The target is the transcriptional regulator MraZ from an unclassified member of the Verrucomicrobiota, possibly one domain of it.

Target sequence: MATRSPNILHGEHRHTLDEKNRLIVPLSLRAKEARELIVVRHPNAYLSVFTPEQFDKLYQSLVEKNKEAKERRSFVFMMNHVARTVPIDTQGRMSLAQAEVEHVGPGREVVFTRGSELSLFEIWNVSRHSAATQNEHDRFRVTLETEGV

Starting binder, a minibinder of 82 residues: DRELTLEQQEEIKRIVKEILKQGITDEEEIRKILEELMKNYEGQNKRFLIELMSLLFDKFMQTGNPQAMIWYHVAYLLKEEQ

Co-folded model of the target and the binder:
């Protein structure tokens, strides 16, 4: 039995990329007023999805806390290299760019999950998500065995 | 590249905490530190750098810590050299 906030759902939604690399974004995983999202190619080979407001806040915080040009250049590098603003169409779909499809990996089946406390949600290749989930389960089990023994 | 063990993944988490405490922002110094750390991950350098980048990315998104982005950038360049 898990104790969870009633407003936080950790759901996994299985979807298939269509011929034009589009995915329906479930309403349960996005703000109803959102018209675009920021898609980031996360180093662990999944897509991390954020709202434009989240990125605006991060950029403003960077400007306020640090005025050094190198930090701003590194932020711009990250945004230009790994992030893209993606519109949500009238049918609730987002189109993935080829780089994002390649980043997720082979096959056309993906899983949408709620992200960490920061991201809106994540998009994973099904096999990679299964492997990542198993690794977290194994880490938790090893921790319990170490502390219990 | 060989897969990182669970113990190696936990060690990399500790490494991220330590390097971000040091306040180093000079890219050449960061590169030297990463190259030294990579010696402990011979045969796994790309996987080490990817795990490091993942943790740094998450740290930046969580805290806005600008140092995490600089370390991420240098790690990315080293990864591309692998």

Every structure described here is a computed model, and every verdict on binding was judged from such models and not measured.

The first mutant joined two changes to the starting design, Q9G in helix 1 and M69E in helix 4. It is predicted to destabilize the complex, so the starting design remained the running best. Q9 had hydrogen-bonded to target R139, and M69 had rested against target L62 and F75. Neither G9 nor E69 could be placed with confidence. A likely reason is that a charged glutamate suits the greasy surface of L62 and F75 poorly, though the pair does not show which change did the harm.

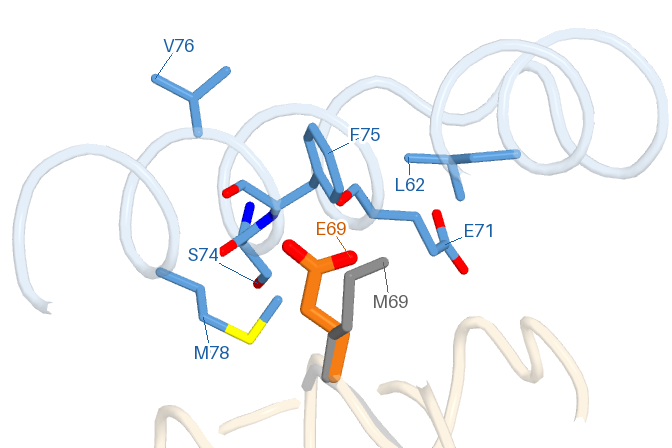
Close-up of M69E laid onto the earlier pose, with the old side chain in gray, the new one in orange and target residues, including L62 and F75, in blue. Throughout, dashed lines are the polar contacts of just the one model drawn; the discussion ignores those that don't recur across predictions.

D58L+M61I altered two neighborhoods of helix 3. The calculation disfavored this mutant, and neither change was kept. D58 had hydrogen-bonded to target H42, while M61 had sat among target F50, F55, L58 and L118. The model gave no reliable placement for either new residue. Leucine cannot hydrogen-bond to H42 through its side chain, which may explain part of the loss; the swap at 61 kept a hydrophobic residue.

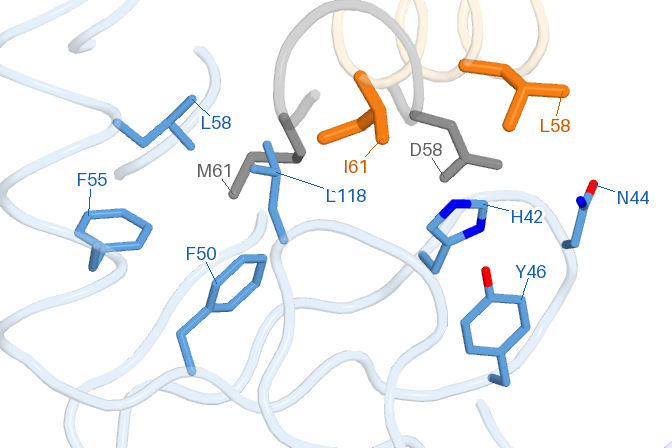
Close-up of D58L and M61I, with target H42, F50, F55, L58 and L118.

L6D in helix 1 and S54M in helix 3 were tried together. The mutant is expected to be a weaker binder than the running best, which stayed unchanged. L6 had lain against target R139, and S54 had hydrogen-bonded to target N44. The modelled positions of D6 and M54 were too uncertain to interpret. Methionine's nonpolar side chain is probably a poor partner for N44, whereas an acid near R139 might have looked attractive on charge alone. The pair cannot separate the two effects.

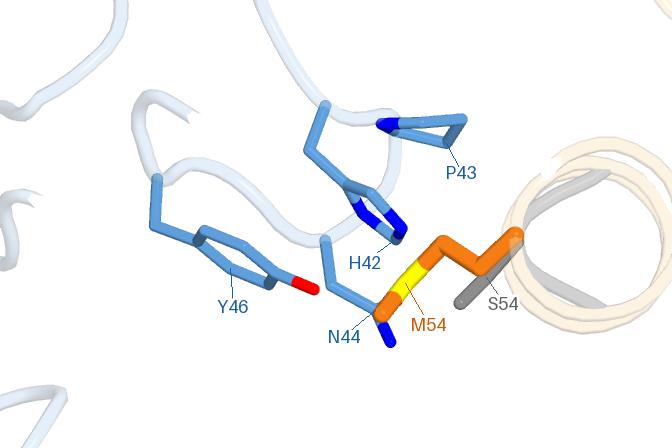
Close-up of S54M laid onto the earlier pose, with target P43 and N44.

P66R+H73I changed two positions in helix 4. The calculation put this mutant level with the running best, and the earlier design was retained. P66 had touched target L62, N66 and E71; R66 kept only E71, now through a salt bridge. H73 had leaned on target F77, but I73 made only slight contact with target S74. Binder Y72 gained target M78, while F60 lost L58 and I70 lost E71. The new charge pairing was perhaps offset by the contacts given up.

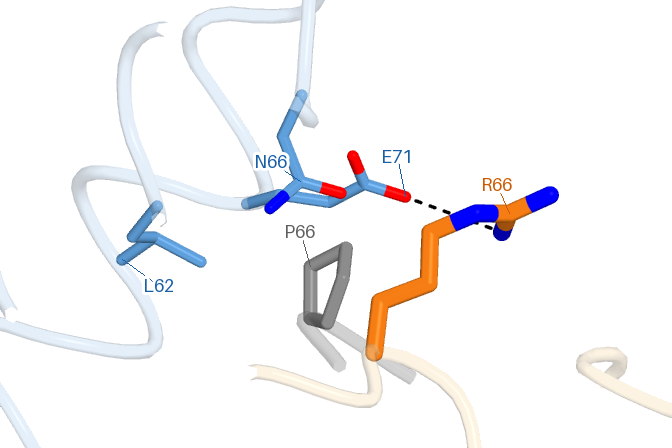
Close-up of P66R, with target L62, N66 and E71.

F57P in helix 3 was combined with I70T in helix 4. This mutant is predicted to destabilize the complex, and both changes were dropped. F57 had filled a site formed by target V40, H42, F50 and M78, and I70 had covered parts of target K70 and E71. Neither replacement had a trustworthy modelled position. Proline lacks the broad aromatic ring that F57 offered to that site, a plausible though unisolated cause.

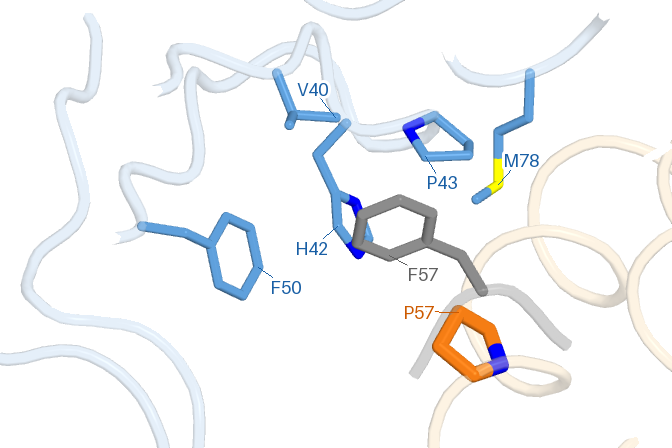
Close-up of F57P laid onto the earlier pose, with target V40, H42, F50 and M78.

D58L+F60L put leucine at two helix 3 positions. The result was disfavored by the calculation, leaving the running best in place. D58 had supplied the hydrogen bond to target H42; F60 had nestled against target L58, F75 and M78. The model was not confident about either leucine's contacts. As in the earlier mutant carrying D58L, the polar link to H42 was probably missed, but here the lost ring at 60 could matter as well.

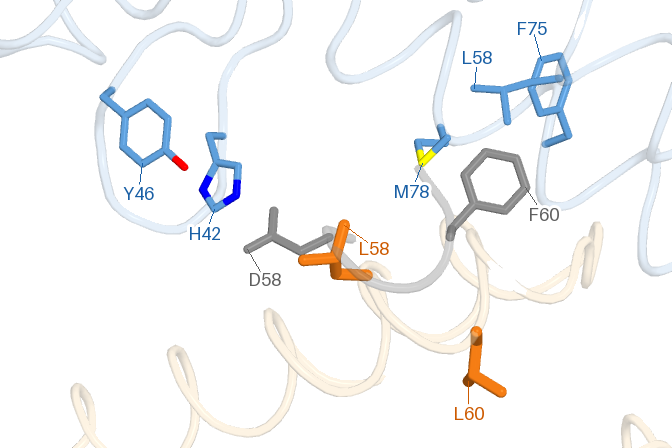
Close-up of D58L and F60L laid onto the earlier pose, with target H42, L58, F75 and M78.

L6I+E10H+F57L made two changes in helix 1 and one in helix 3. The mutant is expected to be a weaker binder, and none of the three was adopted. L6 had touched target R139, E10 had formed a salt bridge with that same arginine, and F57 had occupied the site around V40, H42, F50 and M78. None of the new residues could be assigned dependable contacts. Leucine is hydrophobic but smaller than phenylalanine and not aromatic, so it may fill the F57 site less well.

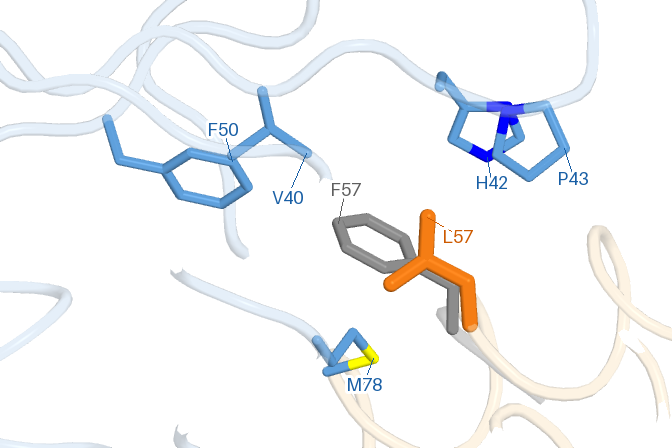
Close-up of F57L, with target V40, H42, F50 and M78.

L6I+E10F+L77F paired two helix 1 changes with one in helix 4. This mutant is predicted to stabilize the complex, and all three changes were carried forward in a new running best. I6 reached target D138, R139 and V142, where L6 had met only R139. F10 gave up the salt bridge of E10 with R139 but gained V142. At position 77, where leucine had made no steady target contact, binder F77 met target F77. T63 also gained a backbone hydrogen bond to target K65, while I50, F57 and F60 each lost a contact. The added hydrophobic surface probably helped, but the three changes were not tested apart.

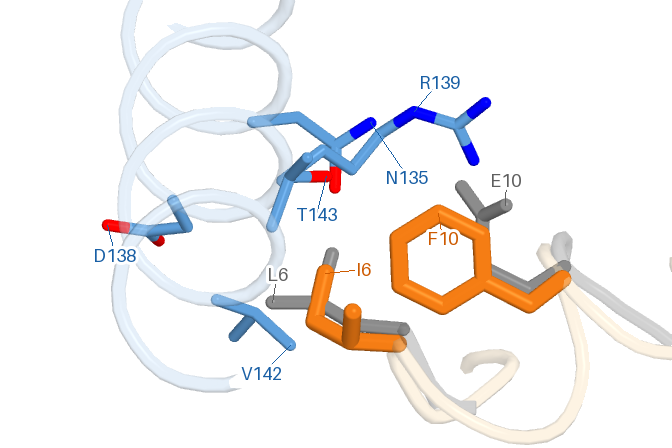
Close-up of L6I and E10F, with target D138, R139 and V142.

Q22E in helix 1 and H73E in helix 4 were made on this new background. The calculation disfavored the mutant, so neither was kept. Residue 22 had no steady target contact before or after. H73 had hydrogen-bonded to target S74 and rested on target F77, and E73 did both as well. Elsewhere, I50 regained target P43, and F57 exchanged P43 for F50. These contacts do not explain the decline.

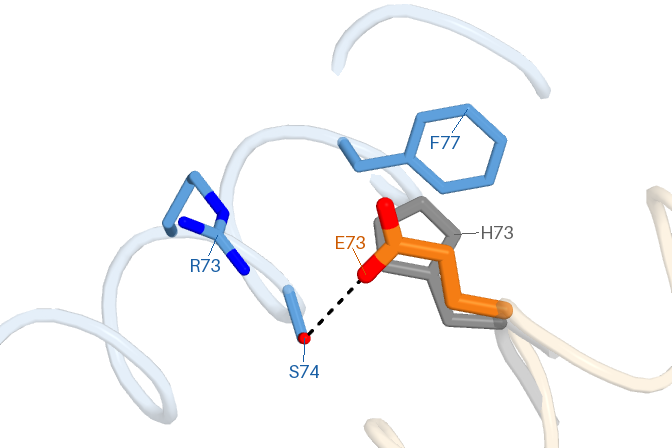
Close-up of H73E, with target S74 and F77.

I6L+F57V+H73F touched helices 1, 3 and 4. It is expected to be a far weaker binder, and the running best stood. The mutant restored the original leucine at 6, where isoleucine had been meeting D138, R139 and V142. F57 had been lying against target V40, H42, P43 and M78, and H73 had been engaging S74 and F77. All three replacements were left without a confident placement. Valine is much smaller than phenylalanine and has no ring, which may have left the F57 site underfilled, but the blame cannot be divided among the three.

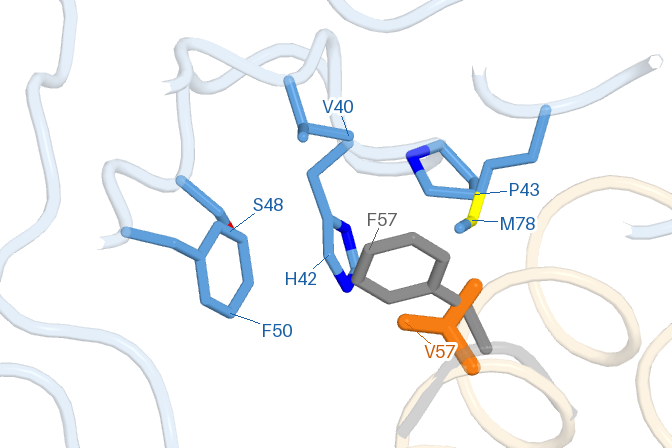
Close-up of F57V laid onto the earlier pose, with target V40, H42, P43 and M78.

Q9A in helix 1 was joined by D26N in a loop. The mutant is predicted to destabilize the complex, and the running best did not change. Q9 had hydrogen-bonded to target N135 and R139 and lain against the latter; A9 merely grazed R139. Residue 26 made only a slight contact with target K70 in either form, and Q62 gained L118. The short, nonpolar side chain of alanine cannot replace the hydrogen bonds of glutamine, which is the likeliest contribution visible in the contacts.

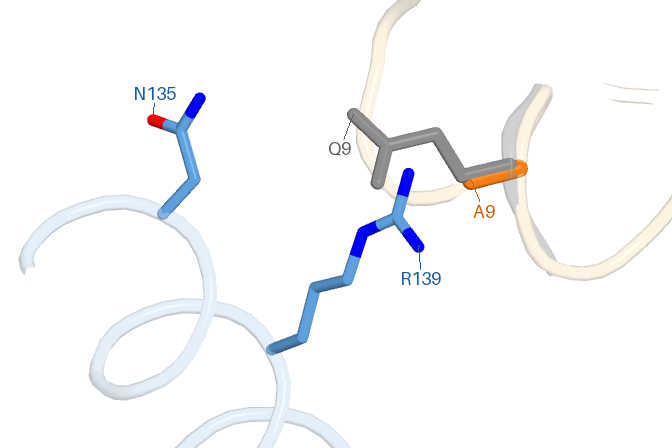
Close-up of Q9A, with target N135 and R139.

L52T in helix 3 and Q67V in helix 4 were introduced together. This mutant was strongly disfavored by the calculation, and both were discarded. L52 had made no steady contact with the target, and Q67 had only brushed target E71. Neither new residue was confidently posed. So large a predicted loss is not explained by such sparse contacts.

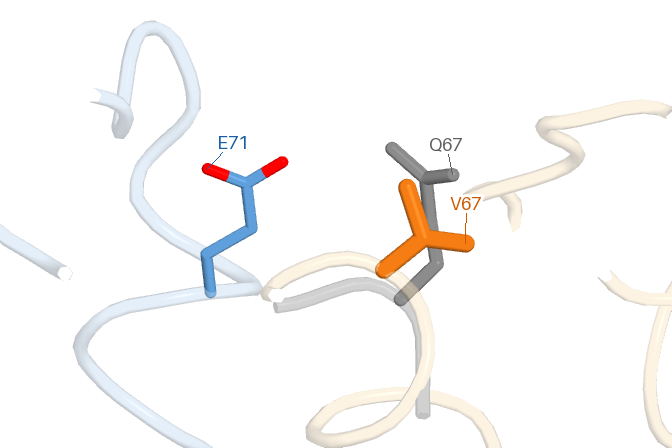
Close-up of Q67V laid onto the earlier pose, with target E71.

D26H+I50M changed a loop residue and a helix 3 residue. The mutant is expected to be a weaker binder and did not displace the running best. D26 and H26 alike made only marginal contact with target K70. I50 had lightly touched target P43 and N44, and M50 kept only the faint contact with P43. These are small differences, and they do not clearly account for the result.

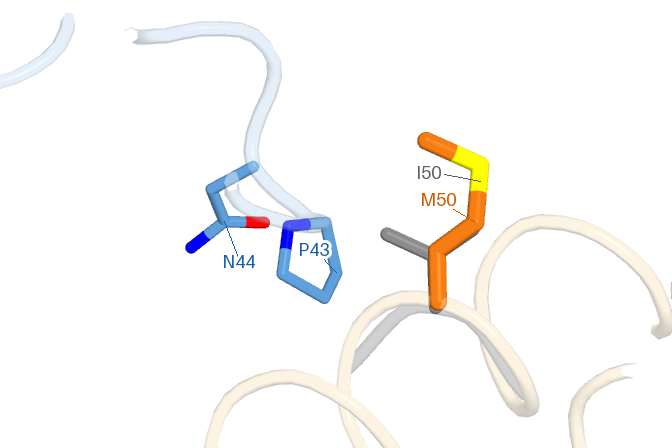
Close-up of I50M, with target P43 and N44.

M53F+M69S+I70Y altered one residue in helix 3 and two in helix 4. The calculation predicted a much less stable complex, and none was retained. M53 had rested on target P43, M69 on target M78, and I70 on target K70 and E71. No new contact could be read with confidence at any of the three. With two enlarged side chains and one small polar one introduced at once, the cause cannot be assigned.

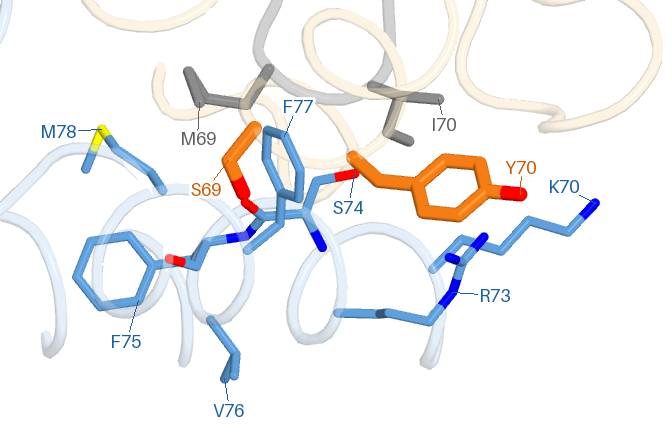
Close-up of M69S and I70Y laid onto the earlier pose, with target K70, E71 and M78.

Q9Y+F10W placed two large aromatic residues side by side in helix 1. This mutant was disfavored by the calculation, and Q9 and F10 remained. Y9 still lay against target R139 but lost the hydrogen bonds that Q9 had made to N135 and R139. W10 gave up F10's contact with target V142 for a slight one with T143. Tryptophan may simply be too large to keep the V142 contact, though the loss at position 9 could weigh as much.

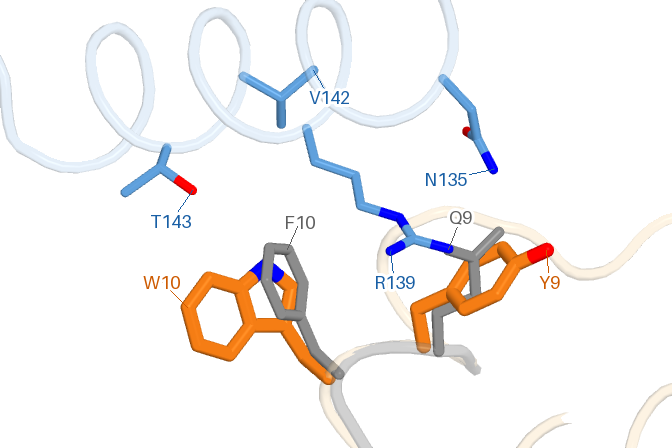
Close-up of Q9Y and F10W, with target N135, R139, V142 and T143.

M61I in helix 3 came with Q67Y in helix 4. Predicted binding was essentially unchanged, and the running best was kept. M61 had touched target F50, F55 and L58; I61 met F50 and L118. Residue 67 grazed target E71 in both forms. F57 exchanged P43 for F50, P66 lost E71 but gained a backbone hydrogen bond to N66, and I70 gained one to E71. Isoleucine is hydrophobic like methionine, which fits the small effect.

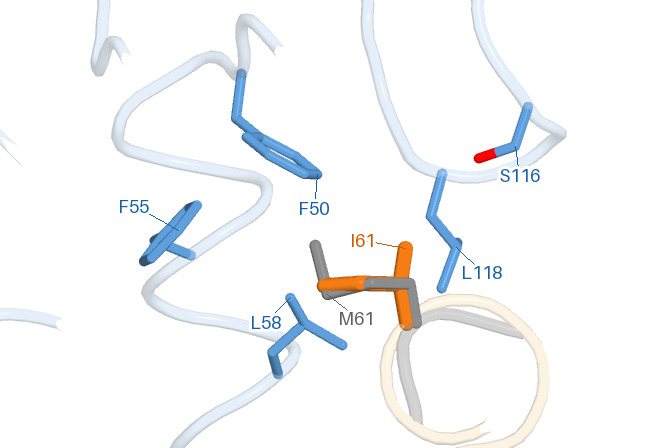
Close-up of M61I, with target F50, F55, L58 and L118.

I12V+K13E made two adjacent changes in helix 1. The mutant is expected to be a stronger binder, and both were carried forward into the new running best. Residue 12 had no steady target contact as either isoleucine or valine. K13, by contrast, had placed its positive charge near that of target R139, and E13 formed a salt bridge with this arginine instead. Turning repulsion into attraction is a reasonable explanation, although I12V was never tested separately. Contacts also appeared between F60 and L58, Y72 and M78, and H73 and S74.

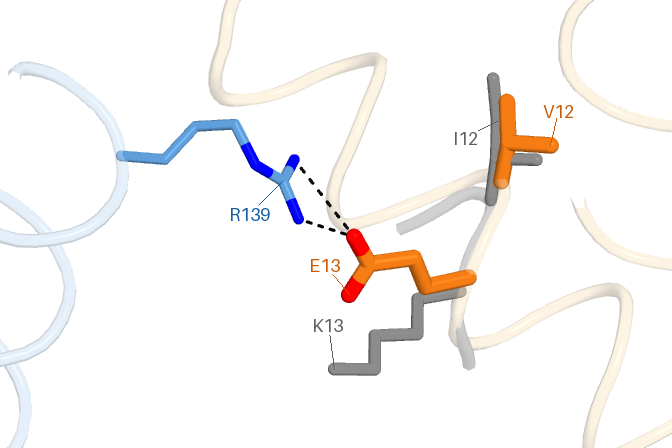
Close-up of I12V and K13E, with target R139.

E3P in the loop before helix 1 was combined with M69G in helix 4. The calculation strongly favored this mutant, and both changes joined the running best. Residue 3 had no steady target contact before or after. M69 had lain against target S74, F75 and M78, whereas G69 left only slight contact with S74 and M78. F60 gained N66 and M78 but lost L58, M61 lost F50, and G64 gained a backbone hydrogen bond to N66. These shifts do not explain so large a gain, and neither change was isolated.

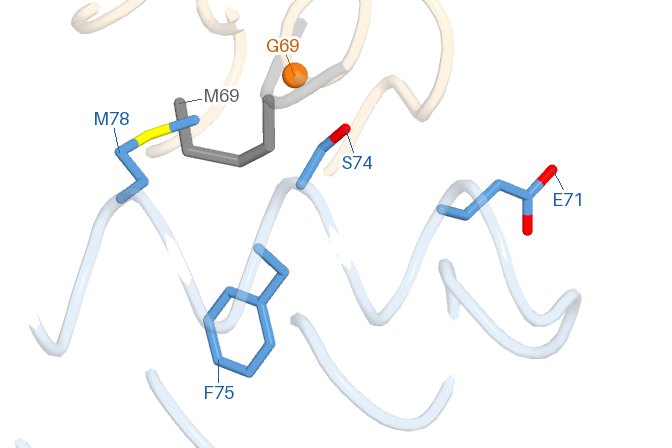
Close-up of M69G, with target S74, F75 and M78.

E42P in a loop was paired with Q62L in helix 3. The mutant is predicted to destabilize the complex, and neither change was accepted. Residue 42 made no steady target contact in either form. Q62 had only skimmed target L118, while L62 rested on both E117 and L118. P66 meanwhile lost its contact with N66. The additional contact at 62 did not bring a better prediction, and the contacts do not settle why.

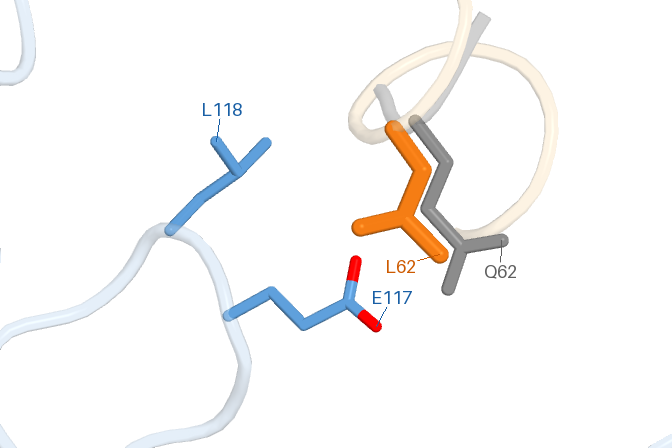
Close-up of Q62L, with target E117 and L118.

The overall best is therefore the mutant that added E3P+M69G, which also carries L6I, E10F, L77F, I12V and K13E. It is expected to be a far stronger binder than the starting design.

Final binder sequence: DRPLTIEQQFEVERIVKEILKQGITDEEEIRKILEELMKNYEGQNKRFLIELMSLLFDKFMQTGNPQAGIWYHVAYFLKEEQ

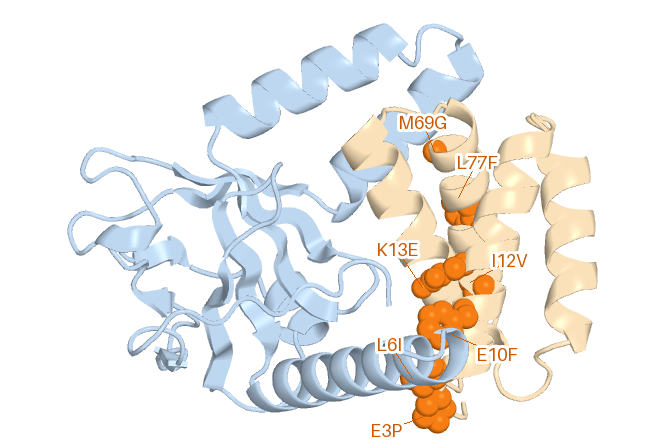
The whole final complex, with the target in pale blue, the binder in pale orange and the side chains that differ from the start shown as orange spheres.

For this target, the predictions favor a helix 1 that combines hydrophobic, polar and acidic side chains. I6 and F10 lie against R139 and V142, Q9 hydrogen-bonds to N135 and R139, and E13 forms a salt bridge with R139. Glycine, alanine and tyrosine at position 9 all appeared in weaker predicted binders, always with a partner change. A positive charge at 13 is best avoided, while the benefit of I6 and F10 is known only from their joint trial with F77.

In helix 3, F57 fills the site around V40, H42, P43 and M78. Proline, leucine and valine there all accompanied losses, which supports keeping a large aromatic residue. D58 should stay able to hydrogen-bond to H42, since both mutants with leucine there were disfavored. F60 supplies another ring beside L62, N66, F75 and M78, though its replacement was tested only alongside D58L. Position 61 needs a hydrophobic side chain, and isoleucine may serve nearly as well as methionine.

In helix 4, I70 covers K70 and E71, Y72 meets P43 and M78, and H73, Y76 and F77 gather near the target's F77. Threonine and tyrosine at 70 both came with losses, so isoleucine is the safer choice. P66 and H73 tolerated arginine and isoleucine together, but glutamate or phenylalanine at 73 appeared in disfavored mutants. At position 69 glutamate is best avoided; glycine is favored only in combination with E3P, and the failure of a mutant containing serine warns against concluding that any small residue will do.